Scientist: The surface this nanobody covers is a mostly helical face, with adjoining loops, of predicted outer membrane protein A from Desulfobacula.

The target, possibly one domain of the protein, is: MIQKTALLVWVAFLVSTSFLWADEVRFQTTSDEMVKELTRPPVKYRSFTSKKRTIAVAERINNKMEKTIVVVDENLDVPKLKIRIEFDYDSSALKKSSYTLLKEVGTALMSNAIKDKTIMINGHTDSDGTQAYNLKLSFDRADSVKAYLIAAFNLPENKLQIRGYGELLPLKPNTSTDNKQINRRVEFEIVNR

The starting nanobody is: QVQLVESGGGLVQAGGSLRLSCAASGSSISTANMGWYRQAPGKERELVAAIFPYDITRYADSVKGRFTISRDNAKNTVYLQMNSLKPEDTAVYYCNFKGKIYSGSYSYWASYWGKGTPVTVSS

Predicted starting complex, target first:
Amino acid sequence: MIQKTALLVWVAFLVSTSFLWADEVRFQTTSDEMVKELTRPPVKYRSFTSKKRTIAVAERINNKMEKTIVVVDENLDVPKLKIRIEFDYDSSALKKSSYTLLKEVGTALMSNAIKDKTIMINGHTDSDGTQAYNLKLSFDRADSVKAYLIAAFNLPENKLQIRGYGELLPLKPNTSTDNKQINRRVEFEIVNR
Amino acid sequence: QVQLVESGGGLVQAGGSLRLSCAASGSSISTANMGWYRQAPGKERELVAAIFPYDITRYADSVKGRFTISRDNAKNTVYLQMNSLKPEDTAVYYCNFKGKIYSGSYSYWASYWGKGTPVTVSS
Repeated sequence: MIQKTALLVWVAFLVSTSFLWADEVRFQTTSDEMVKELTRPPVKYRSFTSKKRTIAVAERINNKMEKTIVVVDENLDVPKLKIRIEFDYDSSALKKSSYTLLKEVGTALMSNAIKDKTIMINGHTDSDGTQAYNLKLSFDRADSVKAYLIAAFNLPENKLQIRGYGELLPLKPNTSTDNKQINRRVEFEIVNR
Repeated sequence: QVQLVESGGGLVQAGGSLRLSCAASGSSISTANMGWYRQAPGKERELVAAIFPYDITRYADSVKGRFTISRDNAKNTVYLQMNSLKPEDTAVYYCNFKGKIYSGSYSYWASYWGKGTPVTVSS
């Protein structure tokens, strides 16, 4: 029997599978939706507790993958594109189907509203495999996406930054095939709005 | 390290055709992002065409319908077929390789350029 949680403060207490009322995850598929998402204001939700977390991520420092620390405020809904980019199994190689979605992303990045912004590409995995393995996999996947977008849209190298989150920031519990598919994603956000 | 050798440039009358070739050595082009760029005197280098894995292609608006990028993975060579050439197409054409380079247990994306092949389209 799974107990529904009504409040965020109990998430850590219960260590429960009570991921009961997660908002529907919205994936963008067109450049117009992507521009709309990236240009909306952030939203701060009221909560009984502060939900700030420190997460180890992979970033490029001195041309190498290095672990760094970011702070995530789970009560703050910042604009993020969530894109279901598909990769070959256990690989950072893009599947053919991914190029259709990335064409839409590139078009959005070239829009007047976005063209002068620096964009962070965030890689995410499900929980299969070790955390260390998934950290590298997520970083390499974000790097493949960057490499394509730079080449296809003739973007400057410094327009796109990459970060690998591994499995540490799931949108849904890693308890079903459907939820794992939601967690396997690439996100895009504006750096320093 | 990757080396790129362009060939097939030259002088051609407007309305004519040329086929550029870019022979790559030092790494396979099959999984690389390959491109043709051009630079006219006094102008910035611009993307002309690109080809990606699964033969996905992109073209500059100015060349759509006239130019075709292709590749032969067995020969490790990229081609640019240029038809209906115009004087505005006059430039030095450069091949570009963007691909993953593996070194021990790590990898990185690297970019390599050819020396270029000049194309002149006379009116």

Colleague: Numbering runs sequentially along each chain, not by an antibody scheme. All the structures and binding effects come from calculation rather than experiment.

Scientist: In the binder's CDR2, F52 rests against target Y148, A151 and A152. What does F52I do?

Colleague: Predicted affinity decreases sharply, and the variant has no reliable pose. A branched side chain probably cannot cover this patch as the flat ring does.

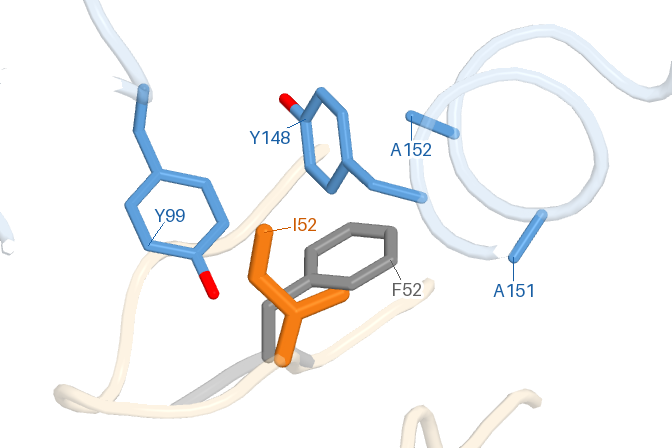
F52I beside target Y99, Y148, A151 and A152, with the old side chain gray, the new one orange and target residues blue. Throughout, dashed lines are the polar contacts of just the one model drawn; a bond that most other predictions lack is treated as absent in the text.

Scientist: What about P53W with R58Y? Binder P53 grazes target Y99. R58 sits near target K103, contacts A152 and F153, and hydrogen-bonds to the A152 backbone.

Colleague: The calculation strongly disfavors the pair. No dependable placement emerges, and neither mutation can be blamed individually.

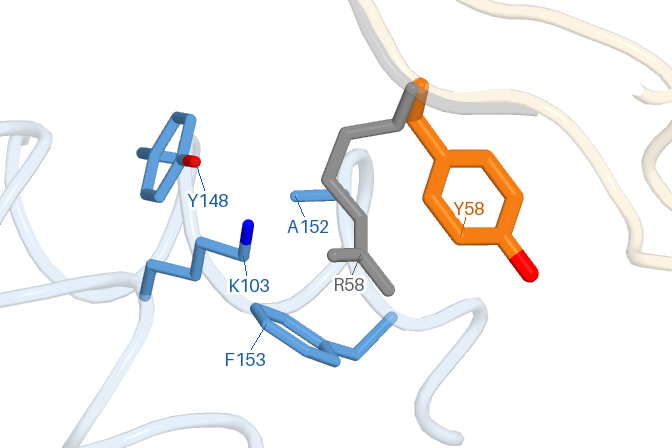
R58Y with target K103, Y148, A152 and F153.

Scientist: N33, in CDR1, only brushes target A147, Y148 and A151. How does N33Y fare?

Colleague: Predicted affinity increases, making this the baseline. Y33 packs against all three, and binder K98 gains contact with target A151. The ring plausibly fills space that asparagine leaves open over the small alanines.

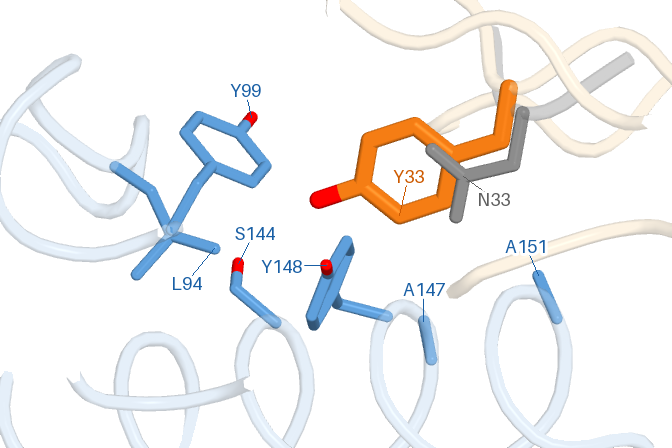
N33Y with target A147, Y148, A151 and their neighbors.

Scientist: And R58N, replacing the arginine that touches target A152 and F153 near K103?

Colleague: It is favored and joins N33Y in the baseline. N58 only skims target Y148, A152 and F153, so the benefit may come from removing a positive charge beside K103.

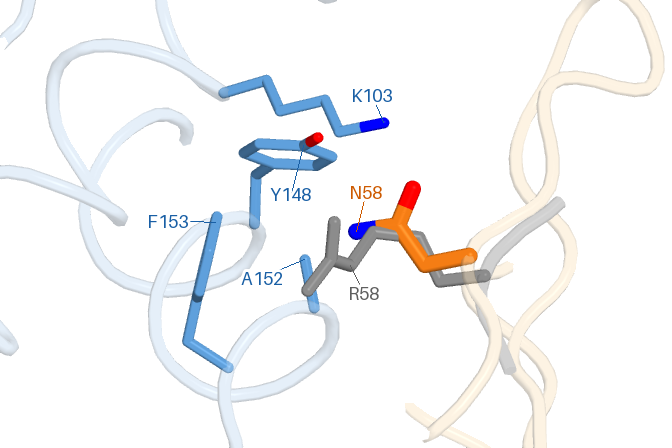
R58N with target K103, Y148, A152 and F153.

Scientist: What happens with P53F, at the proline that grazes target Y99?

Colleague: There is a large decrease in predicted affinity, with no convincing pose. Proline may hold CDR2 in shape, or the ring may not fit.

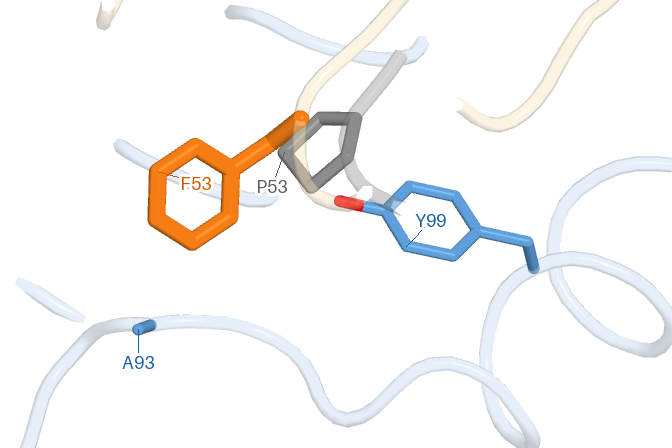
P53F with target A93 and Y99.

Scientist: Take N58D with K100R. N58 lightly touches the target around A152, while K100, in CDR3, hydrogen-bonds to target S92.

Colleague: That variant is heavily disfavored. R100 forms a salt bridge with target D143 and hydrogen bonds to S144 and the D140 backbone. However, D58 has no consistent contact, and binder L47 loses target N154. The losses may outweigh the new bonds, though the mutations' effects cannot be separated.

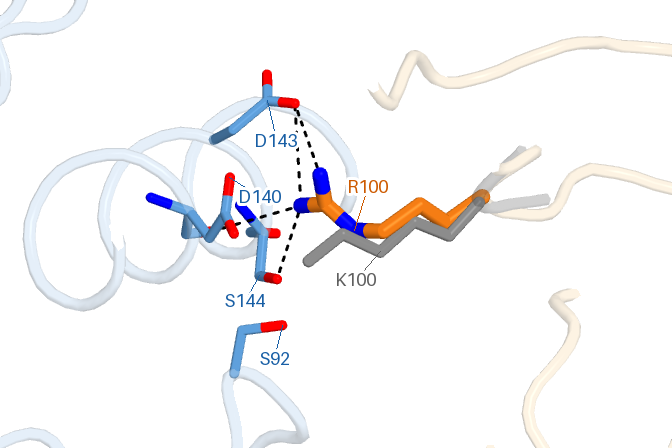
K100R with target S92, D140, D143 and S144.

Scientist: Suppose K100Y alone replaces the lysine bonded to target S92?

Colleague: Predicted affinity falls steeply. Y100 lies against S92 without the hydrogen bond, and binder Y54 loses contact with target K95. Lysine's flexible reach and polar tip seem to suit this loop better.

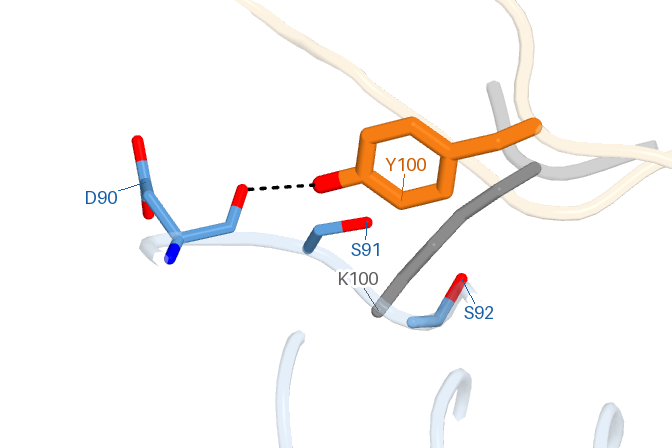
K100Y with target D90, S91 and S92.

Scientist: Binder Y33 now covers target A147, Y148 and A151. What comes of Y33S?

Colleague: It is strongly disfavored, and its placement becomes uncertain. Serine is presumably too short to fill the space, consistent with tyrosine's advantage over asparagine.

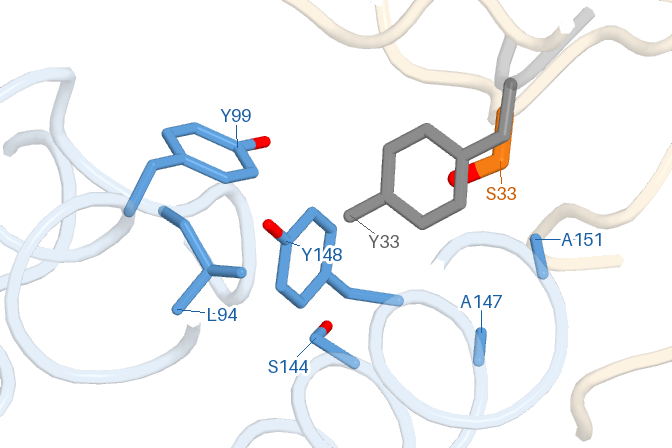
Y33S with target A147, Y148, A151 and their neighbors.

Scientist: How about F52I with Y108Q? In this baseline F52 contacts target Y99, Y148, A151 and A152, while Y108, in CDR3, brushes target R60 and D143.

Colleague: Predicted affinity decreases greatly, and no trustworthy pose appears. The earlier result makes F52I the likelier cause, but Y108Q is not tested alone.

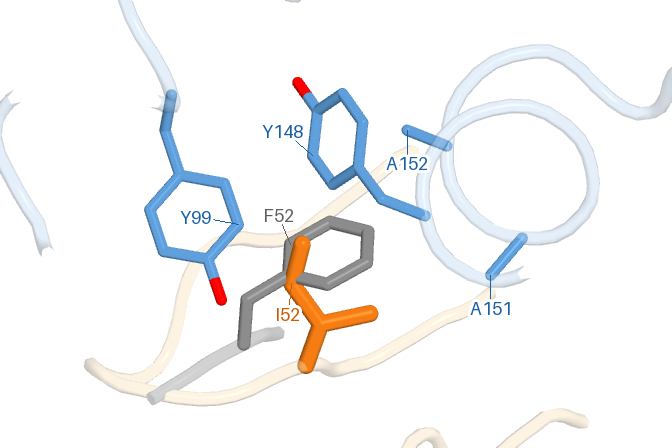
F52I with target Y99, Y148, A151 and A152.

Scientist: And F52W, changing the ring that meets those same tyrosines and alanines?

Colleague: The calculation disfavors it by a wide margin and finds no reliable pose. Being aromatic is apparently not enough, and tryptophan may be too bulky.

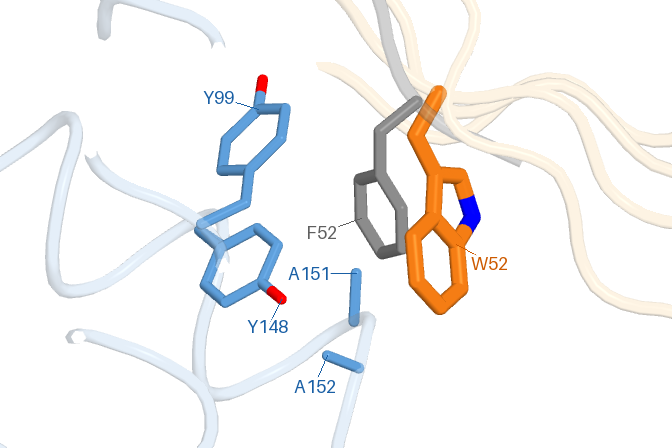
F52W with target Y99, Y148, A151 and A152.

Scientist: S105, in CDR3, just reaches target K136. What does S105G do?

Colleague: Predicted affinity is essentially unchanged, so the baseline keeps serine. Glycine makes the same glancing contact, suggesting that the hydroxyl contributes little.

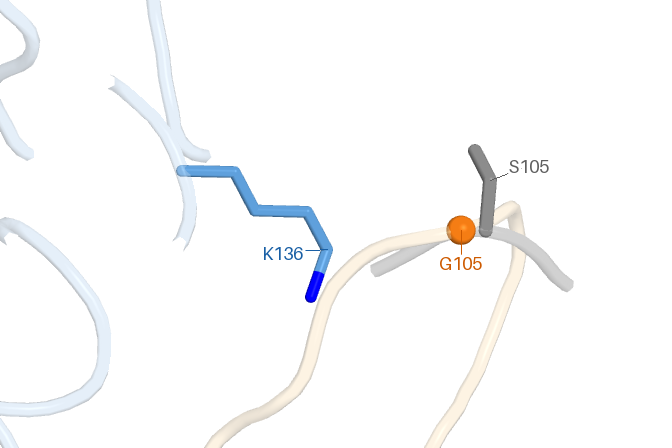
S105G with target K136.

Scientist: What of F52I alone on this baseline, where F52 meets target Y99, Y148, A151 and A152?

Colleague: Again predicted affinity drops sharply, with no settled pose. Y33 and N58 apparently cannot make up for the missing phenyl ring.

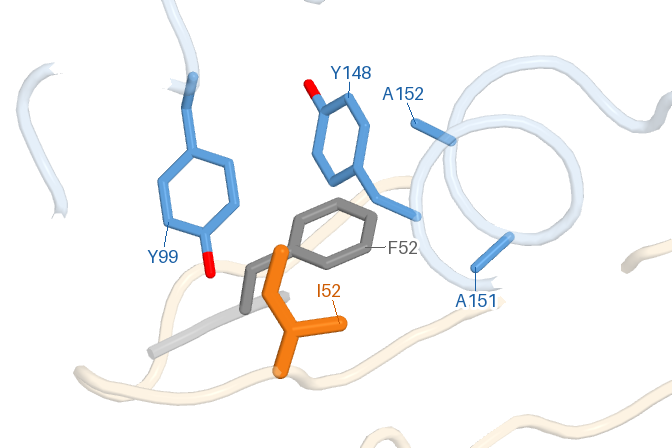
F52I with target Y99, Y148, A151 and A152.

Scientist: W109, in CDR3, lies across target D143, S144 and A147. How does W109E turn out?

Colleague: It is heavily disfavored. E109 holds no stable contact, and binder K100 trades its bond with target S92 for a salt bridge with D143. Glutamate gives up a broad packing surface and is probably repelled by D143.

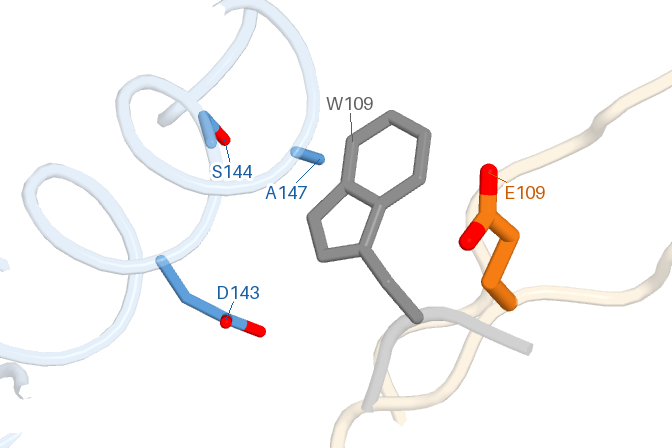
W109E with target D143, S144 and A147.

Scientist: And P53I, at the light contact with target Y99?

Colleague: Predicted affinity is far lower, and the pose is unresolved. With both aromatic and aliphatic replacements disfavored, proline's compact size or backbone constraint probably matters more than its contact.

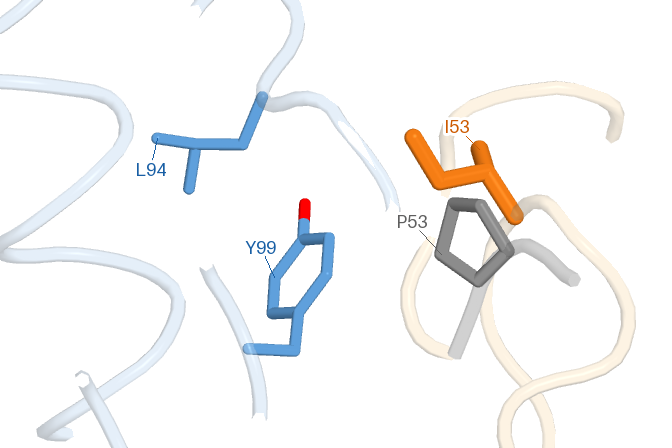
P53I with target L94 and Y99.

Scientist: I56, in CDR2, leans on target Y99. What follows from I56T?

Colleague: Predicted affinity decreases, though less dramatically. T56 still contacts Y99, but a smaller, more polar side chain likely gives the ring less hydrophobic cover.

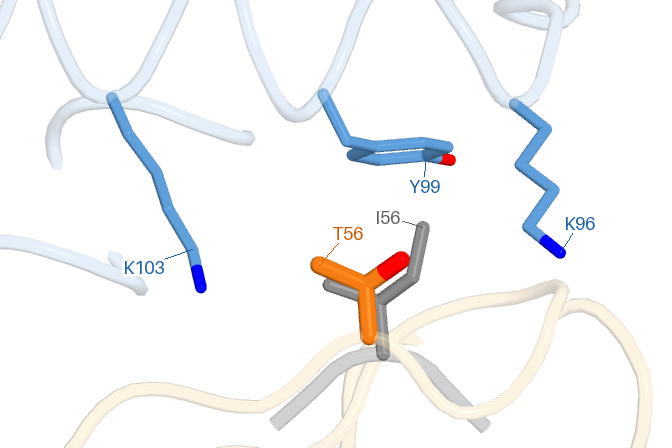
I56T with target K96, Y99 and K103.

Scientist: Consider K98R with Y108G, both in CDR3. K98 rests on target A151, and Y108 skims target R60 and D143.

Colleague: The calculation favors this pair, and both enter the baseline. R98 packs against target A147 and forms a salt bridge with E157, while G108 keeps only faint contact with R60 and D143. The salt bridge is a plausible reason, although neither mutation is isolated.

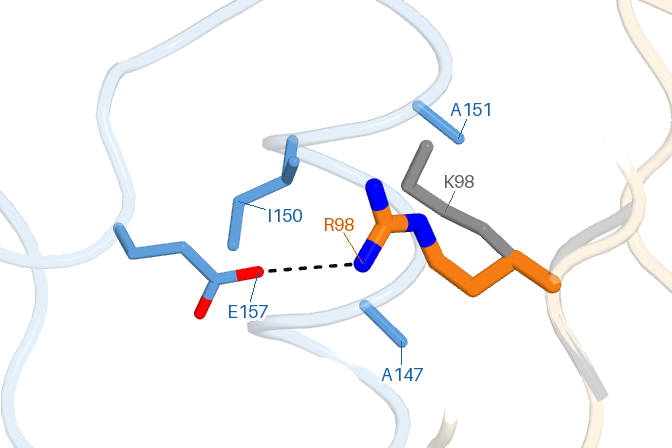
K98R with target A147, I150, A151 and E157.

Scientist: What about Y106D with G108Y? Binder Y106 lies against target M65, and G108 grazes target R60 and D143.

Colleague: Predicted affinity stays about level, and the baseline stands. D106 brushes target K136 instead, Y108 touches R60 and D143 lightly, and binder L47 loses target A152. Both positions may be tolerant, unless opposing effects cancel.

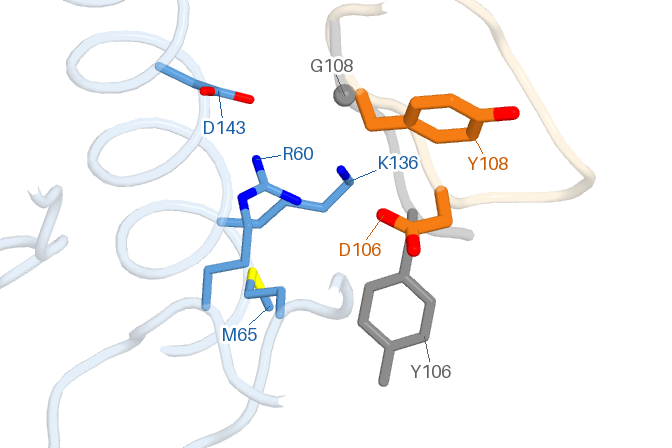
Y106D and G108Y with target R60, M65, K136 and D143.

Scientist: Which design comes out best overall?

Colleague: The one carrying N33Y, R58N, K98R and Y108G. It is strongly favored over the start, and its interface is modelled with confidence.

Its sequence is: QVQLVESGGGLVQAGGSLRLSCAASGSSISTAYMGWYRQAPGKERELVAAIFPYDITNYADSVKGRFTISRDNAKNTVYLQMNSLKPEDTAVYYCNFRGKIYSGSYSGWASYWGKGTPVTVSS

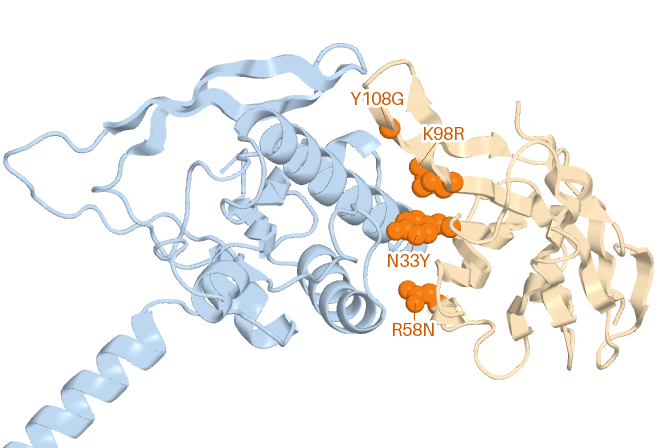
The final complex, with the target pale blue, the binder pale orange and side chains that differ from the start as orange spheres.

Scientist: So what does this target want from a binder?

Colleague: The predictions favor well-fitted rings over its helical face: binder Y33 on target A147, Y148 and A151, F52 on Y99, Y148, A151 and A152, and W109 on D143, S144 and A147. Beside target Y99, they prefer proline at binder position 53 and hydrophobic isoleucine at 56. Binder Y54 also packs there, though no variant replaces it.

Around that core, the favored design has polar side chains. Neutral N58 hydrogen-bonds to the target's A152 backbone in the final model, K100 bonds to target S92, and R98, which arrives together with G108, pairs with target E157. Binder positions 105, 106 and 108 appear more forgiving.

The calculations argue against isoleucine or tryptophan at 52, bulky residues at 53, smaller polar ones at 33 or 56, tyrosine at 100, arginine at 58 near target K103, and glutamate at 109 near target D143.